# Side-chain preferences of a nanobody against the EAF3 MRG domain

The target was the MRG domain of chromatin modification-related protein EAF3 from Kluyveromyces lactis.

Target sequence: SHPKIHIKVPISLRSVLVDDWENVTKDRKLVQLPSERPIEHILSQFYADTSNSTSSVVEQAQLSEFLQGIKLYFNLSLGKLLLYRLERIQYAELLKAHSEKQYTEIYGIIHLLRLVTLLPEMMESSNVDDQTAKILVKQCDILLEWIAINIARKNFPVDPYINTSSQYEGVAL

Starting nanobody, numbered sequentially along the chain: QVQLQESGGGLVQPGGSLRLSCAASGFTFSKYAMGWVRQAPGEGREWVSAISGNDVLKYYADSVKGRFTIARDNVKNTLYLLMDSLKSDDTAVYYCARTPNPFIFDDDDFDYWGQGTQVTVSS

Modelled complex:
């Protein structure tokens, strides 16, 4: 088997994800989508903020590869791994309405956080080598800390949760 | 075959503490979210708590928040529920349960259950 991969999720982000679970599964709410701050924009801002402190071409290439990997994993895994039952109808409707867009152009910070907290399990399943795993863990830790700081500073709003209709719940649940 | 075996229940006075354990076998434990569900006599099943496969996220029903702690040991393939400040309303059979989703948890989507362990809180 493979070495255990461990990332550190800041306490504030754990709280965000627990609140997310409560909103969707207990309060029967959905994140309003398309996001006013899509994952594409968030990752572009992260690149801009982080590359300004980076001086080497190699480090910039590693960051770019990491972010492209995040986008790839998100687009491939969203429908299978990152959605609660209540969200599956919303997902299907967005696919029809925005067929020309990648999911990273539709979904925002909440769904990105679901992916990043699950990356260690995904990397173990894909047989990632030790060197790549170390780079990915470090980059995940940096991304999560950056997200935590920006949420605390209110630098990008978290999309609101909206109530679902009885008709929607009857089909979705 | 998936097997879940609870232990650690018993009789306890109000305000007391218990630790429940659930030994898991027949599947890759760390790849699944796990939970605790309880059933009082004559009542339906009530979801209590859940924990993600990677131990990062822990979830609690409002009725137990602040008093119960869920934990897992992915080396020993064991799920735990640490119950403090127990009340008579906590009297129930407690079931260990597994979800089919290893990364995202729904509180009513369990696919395997243990046989349960009785917790009785009375003075």
């Amino acid at each position: 088997s493979h070495p255990k991969i461990h990332i550190k999720v800041p306490i504030s982000l754990r709280s965000v994800l627990v609140d997310d679970w409560e909103n969707v599964t207990k309060d029967r709410k959905l994140v309003q989508l398309p996001s006013e701050r899509p994952i594409e924009h968030i990752l572009s801002q992260f690149y801009a903020d982080t590359s300004n402190s980076t001086s080497s071409v190699v480090e910039q290439a590693q960051l770019s590869e990491f972010l492209q990997g995040i986008k790839l994993y998100f687009n491939l895994s969203l429908g299978k791994l990152l959605l609660y039952r209540l969200e599956r109808i919303q997902y299907a409707e967005l696919l029809k309405a925005h067929s020309e867009k990648q999911y990273t152009e539709i979904y925002g910070i909440i769904h990105l956080l679901r992916l990043v907290t699950l990356l260690p399990e995904m990397m173990e399943s894909s047989n990632v080598d030790d060197q790549t795993a170390k780079i990915l863990v470090k980059q995940c830790d940096i991304l999560l800390e950056w997200i935590a700081i920006n949420i605390a500073r209110k630098n990008f709003p978290v999309d609101p949760y909206i109530n679902t209709s009885s008709q929607y719940e009857g089909v979705a649940l | 075959q998936v097997q879940l075996q609870e232990s650690g229940g018993g009789l306890v006075q109000p305000g007391g503490s218990l630790r429940l354990s659930c030994a898991a076998s027949g599947f890759t434990f760390s790849k699944y979210a796990m939970g605790w569900v309880r059933q009082a006599p004559g009542e339906g099943r009530e979801w209590v708590s859940a924990i993600s496969g990677n131990d990062v996220l822990k979830y609690y029903a409002d009725s137990v928040k602040g008093r119960f702690t869920i934990a897992r040991d992915n080396v020993k393939n064991t799920l735990y529920l640490l119950m403090d400040s127990l009340k008579s309303d906590d009297t129930a059979v407690y079931y260990c349960a597994r979800t089919p989703n290893p990364f995202i948890f729904d509180d009513d989507d369990f696919d395997y259950w243990g046989q349960g362990t009785q917790v009785t809180v009375s003075s």

All structures and binding outcomes here were computed, and none was checked by experiment.

## CDR3 and CDR2 around target Trp21

The first step, p.Asp107Glu in CDR3, made predicted binding no different. Both acids formed a salt bridge with target Lys26, so the extra methylene apparently added little. The starting design remained the incumbent, the best so far and the parent of the next variant.

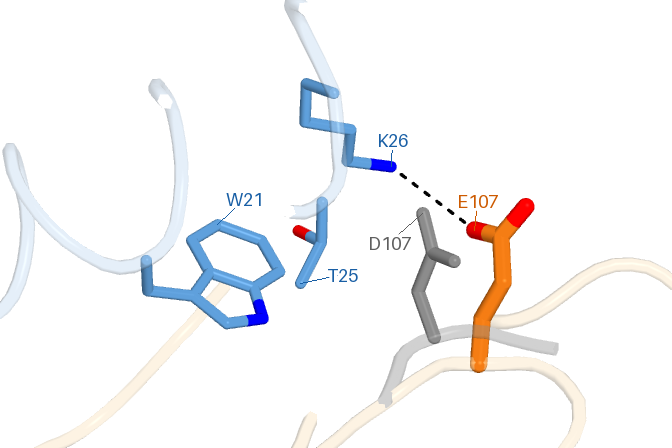
The p.Asp107Glu site with target Trp21, Thr25 and Lys26, showing the old side chain in gray, the new in orange and target residues in blue. The close-ups each come from a single predicted structure, whose polar contacts are dashed; the description keeps to bonds found in a majority of the models.

The pair p.Tyr59Trp/p.Asn101Met was predicted to come out level with the incumbent. Binder Trp59 lay against target Val18 and Trp21, as the tyrosine had, while Met101 settled onto target Leu81, which the asparagine had only grazed. Binder Asn54 and Phe103 lost contacts with target Glu121, perhaps offsetting the added packing. Neither mutation was kept.

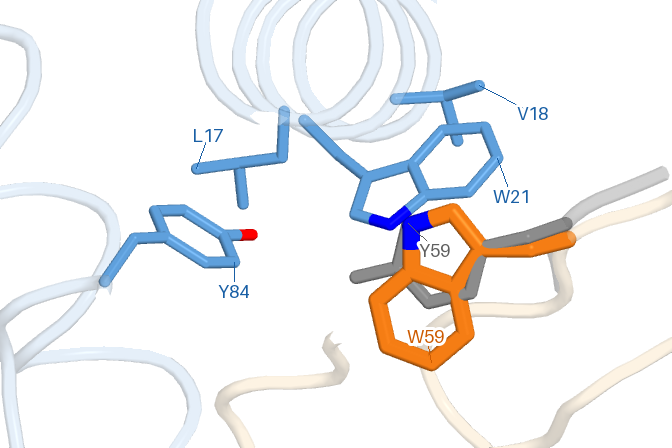
The p.Tyr59Trp site with target Leu17, Val18, Trp21 and Tyr84.

## CDR2 against target Val9

For p.Val56Ala, the computed result was a loss in binding relative to the incumbent. The valine had rested on Val9 in a target loop, whereas alanine only brushed that residue and target Arg14. Removing two methyl groups probably left this hydrophobic contact underfilled, and valine stayed.

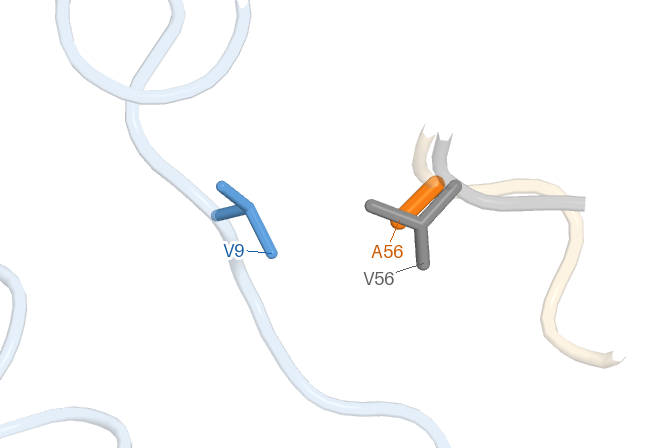
The p.Val56Ala site with target Val9.

Put simply, p.Val56Asp made the modelled nanobody stick less tightly, and it was dropped. No reliable binding geometry emerged, so the new contacts could not be read. Aspartate is close to valine in size, but burying a charge against target Val9 would plausibly be costly.

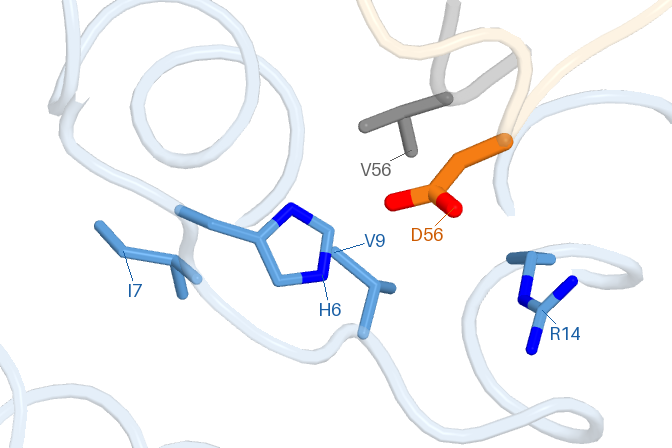
The p.Val56Asp site with target His6, Ile7, Val9 and Arg14.

## The CDR3 aromatics and the CDR1 edge

With p.Phe105Tyr, predicted binding came out about equal to the incumbent's. The phenylalanine had packed against target Trp21, while tyrosine only skimmed target Trp21, Lys80, Leu81 and Tyr84. New packing by binder Leu57 and Pro102 may have compensated for the looser ring. Phenylalanine was retained.

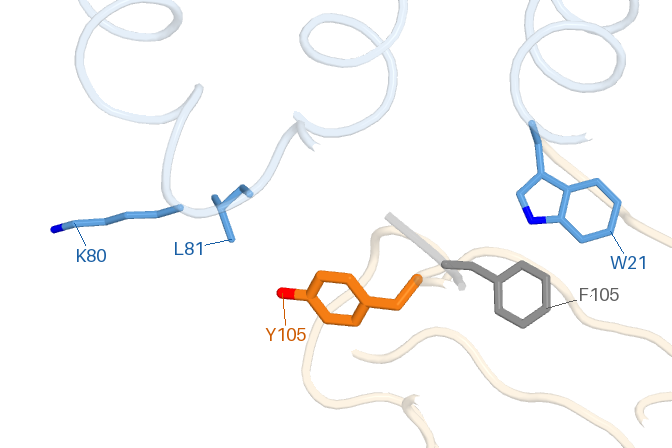
The p.Phe105Tyr site with target Trp21, Lys80 and Leu81.

After p.Lys31His in CDR1, the binder was expected to hold on about as tightly as the incumbent. A hydrogen bond to target Ser125 gave way to one with Glu124 on the same helix. That looked like an even trade, and it was not carried forward.

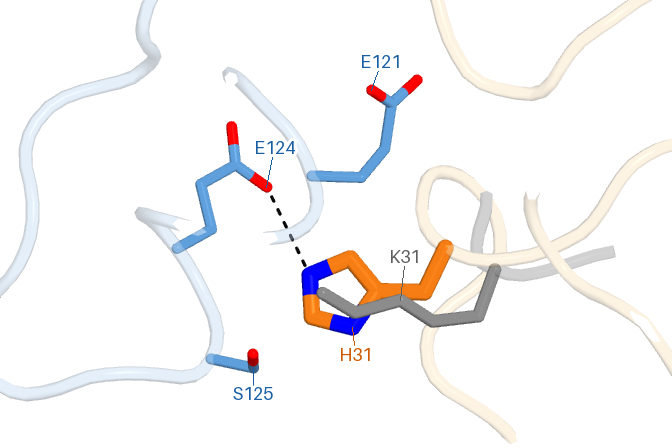
The p.Lys31His site with target Glu121, Glu124 and Ser125.

The step p.Lys31Ala/p.Phe103Tyr left predicted binding essentially unchanged. Alanine gave up the hydrogen bond to target Ser125 and scarcely reached target Glu121. The ring at binder position 103 kept target Leu118 but exchanged Leu81 and Glu121 for Arg114. Elsewhere, binder Asn54 lost hydrogen bonds while Ser30 and Pro102 gained contacts, suggesting a patch that could rearrange at little net cost. The incumbent stood.

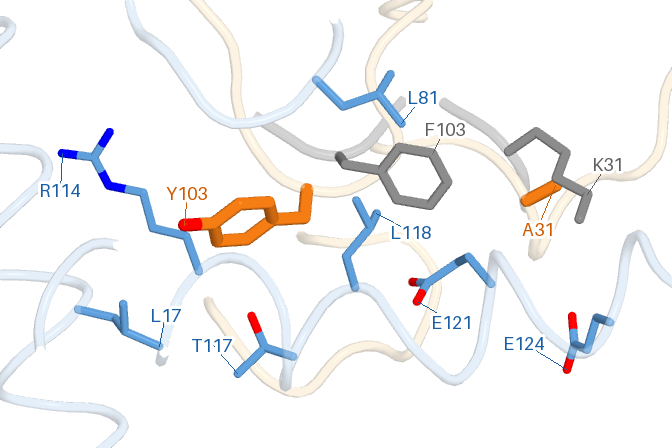
The p.Lys31Ala/p.Phe103Tyr sites with target Leu17, Leu81, Arg114, Thr117, Leu118, Glu121 and Glu124.

## CDR3 facing target Arg85 and Lys26

The p.Asn101Tyr/p.Asp109Glu variant was predicted to run level with the incumbent and was set aside. Tyrosine found no stable partner, where asparagine had lightly touched target Leu81. Glutamate preserved the aspartate's salt bridge to target Arg85 and added packing against it, without evident benefit to the pair.

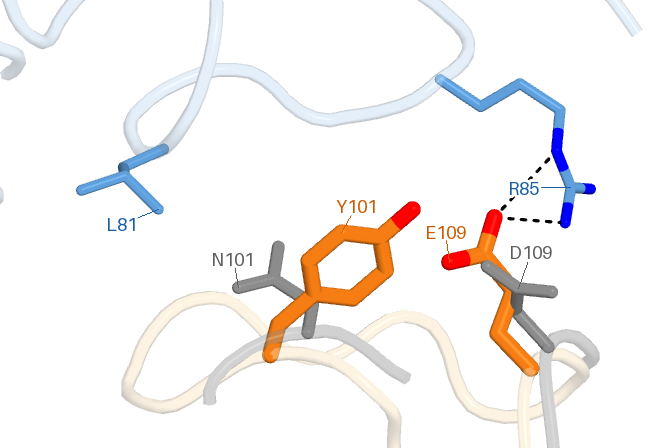
The p.Asn101Tyr/p.Asp109Glu sites with target Leu81 and Arg85.

For p.Asp107Arg, the computed result was a gain in binding, and this variant became the incumbent. The mutation removed the salt bridge to target Lys26 and put a positive charge near it, yet the arginine packed along both that lysine and target Trp21. Arginine offers a long aliphatic stem and a flat guanidinium group that suits aromatic neighbours. Since glutamate had kept the bridge without helping, packing here seemed worth more than charge pairing.

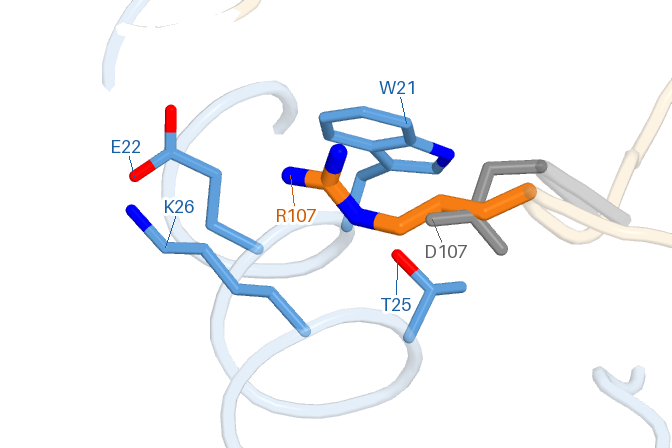
The p.Asp107Arg site with target Trp21, Glu22, Thr25 and Lys26.

## The target's Leu81 region and the CDR2 patch

On the Arg107 background, p.Asn101Met made the modelled binder stick less tightly and was not kept. Asparagine had sat loosely beside target Leu81 and Leu83, and methionine packed onto Leu81. The contacts did not explain the loss. The same mutation had been part of a neutral pair earlier, so in neither setting did it show an advantage.

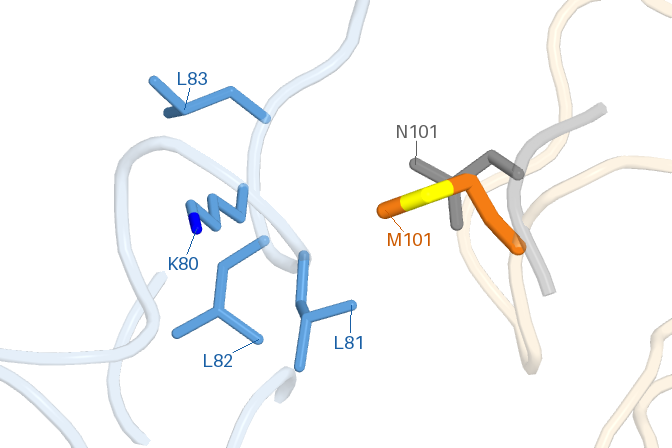
The p.Asn101Met site with target Lys80, Leu81, Leu82 and Leu83.

With p.Val56Tyr/p.Leu57Gln, predicted binding came out far weaker than for the incumbent, and the pair was discarded. Binder Val56 had covered target Val9 and Arg14, and Leu57 had covered target Arg14 and Leu17. The variant could not be placed with confidence. A bulky ring beside a polar amide may have spoiled a close aliphatic fit, though the two effects could not be separated.

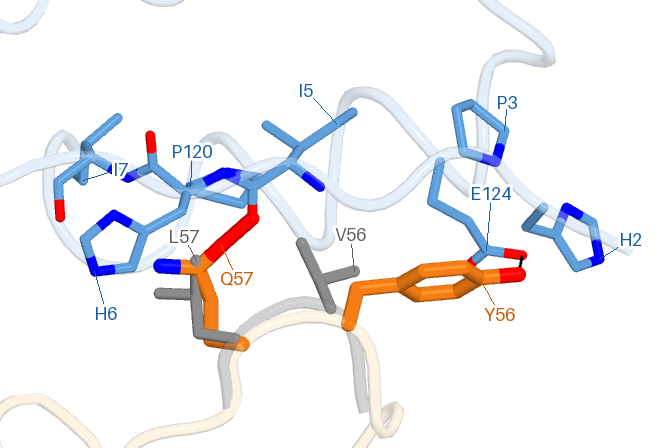
The p.Val56Tyr/p.Leu57Gln sites, with the old binder laid onto the new pose, and target His2, Pro3, Ile5, His6, Ile7, Pro120 and Glu124.

After p.Asn101Arg, the binder was expected to grip more tightly than the incumbent, and the mutation was carried forward with Arg107. Where asparagine had hardly reached target Leu81 and Leu83, arginine hydrogen-bonded to the backbone of both, despite the like charge of target Arg88 nearby. The likely advantage was a long, flexible chain ending in hydrogen-bond donors, a combination that asparagine, methionine and tyrosine all lack.

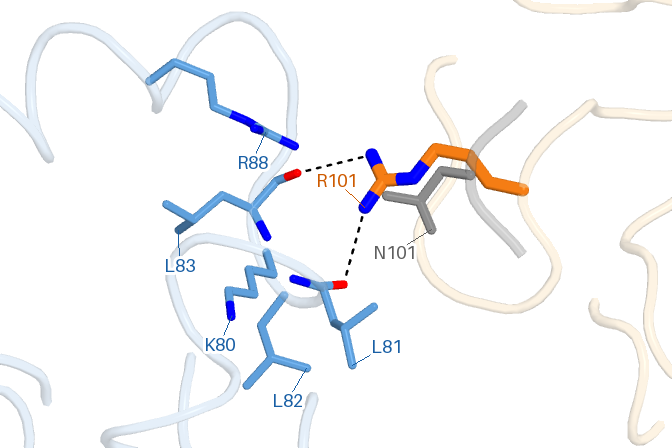
The p.Asn101Arg site with target Lys80, Leu81, Leu82, Leu83 and Arg88.

The isomer swap p.Ile104Leu made no appreciable difference to predicted binding. Leucine kept the contacts with target Leu82 and Tyr84 and traded Arg114 for Leu83, so this loop appeared to accept either branching pattern. Elsewhere, hydrogen bonds were gained and framework salt bridges lost. Isoleucine stayed.

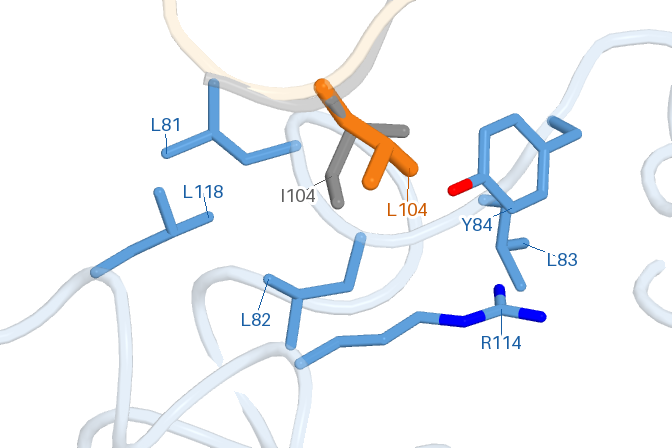
The p.Ile104Leu site with target Leu81, Leu82, Leu83, Tyr84, Arg114 and Leu118.

## CDR1 and the base of CDR3

The pair p.Lys31Leu/p.Thr99Pro was predicted to come out ahead of the incumbent, and both mutations were kept. Binder Lys31 by then made only glancing contact with target Ser125, whereas leucine lay against both Glu121 and Ser125. Neither threonine nor proline at binder position 99 had a steady target contact, although proline may have stiffened CDR3. Binder Asn54 gained a backbone hydrogen bond to target Glu121 and Ile104 reached target Leu81, while binder Lys65 lost its salt bridge to target Glu22. Neither mutation was tried alone, so the credit belonged to the pair.

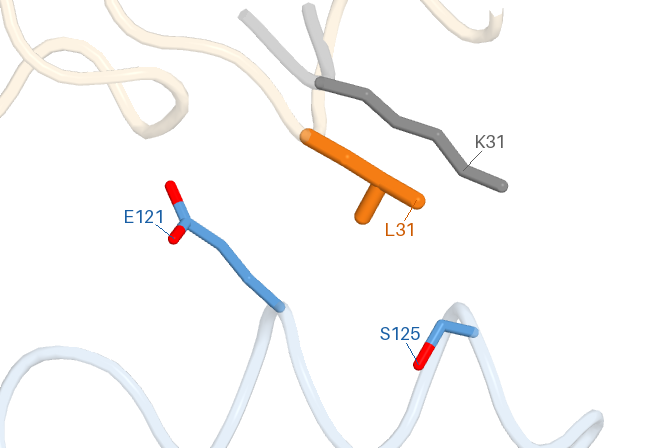
The p.Lys31Leu site with target Glu121 and Ser125.

## The whole interface

The best design overall was p.Lys31Leu/p.Thr99Pro/p.Asn101Arg/p.Asp107Arg. Its predicted binding was far better than the starting design's, and its interface was modelled with confidence.

Final sequence: QVQLQESGGGLVQPGGSLRLSCAASGFTFSLYAMGWVRQAPGEGREWVSAISGNDVLKYYADSVKGRFTIARDNVKNTLYLLMDSLKSDDTAVYYCARPPRPFIFDRDDFDYWGQGTQVTVSS

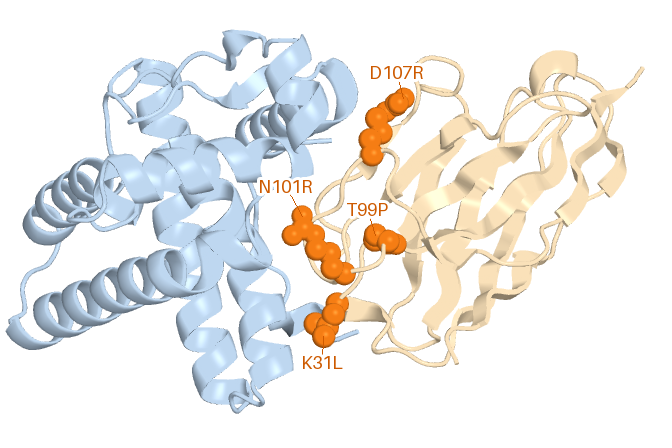
The final complex, with the target pale blue, the binder pale orange and side chains that differ from the start as orange spheres.

The predictions favored a largely hydrophobic interface. In CDR2, that meant aliphatic Val56 and Leu57 against target Val9, Arg14 and Leu17, and an aromatic at 59 over target Val18 and Trp21, with Asn54 supplying hydrogen bonds. In CDR3, it meant aromatics at 103 and 105 near target Leu118 and Trp21 respectively, isoleucine or leucine at 104 on the target's Leu82 to Tyr84 loop, and Asp106 bonded to the backbone of target Arg85.

Around that core, they favored arginine at binder position 101 to reach the target backbone, arginine at 107 to cover target Trp21 and Lys26, and leucine at 31 together with proline at 99. A nearby like charge did not rule out either arginine. They disfavored shrinking binder Val56 or making it acidic, methionine at 101 on the Arg107 background, and above all a bulky residue at 56 paired with a polar one at 57.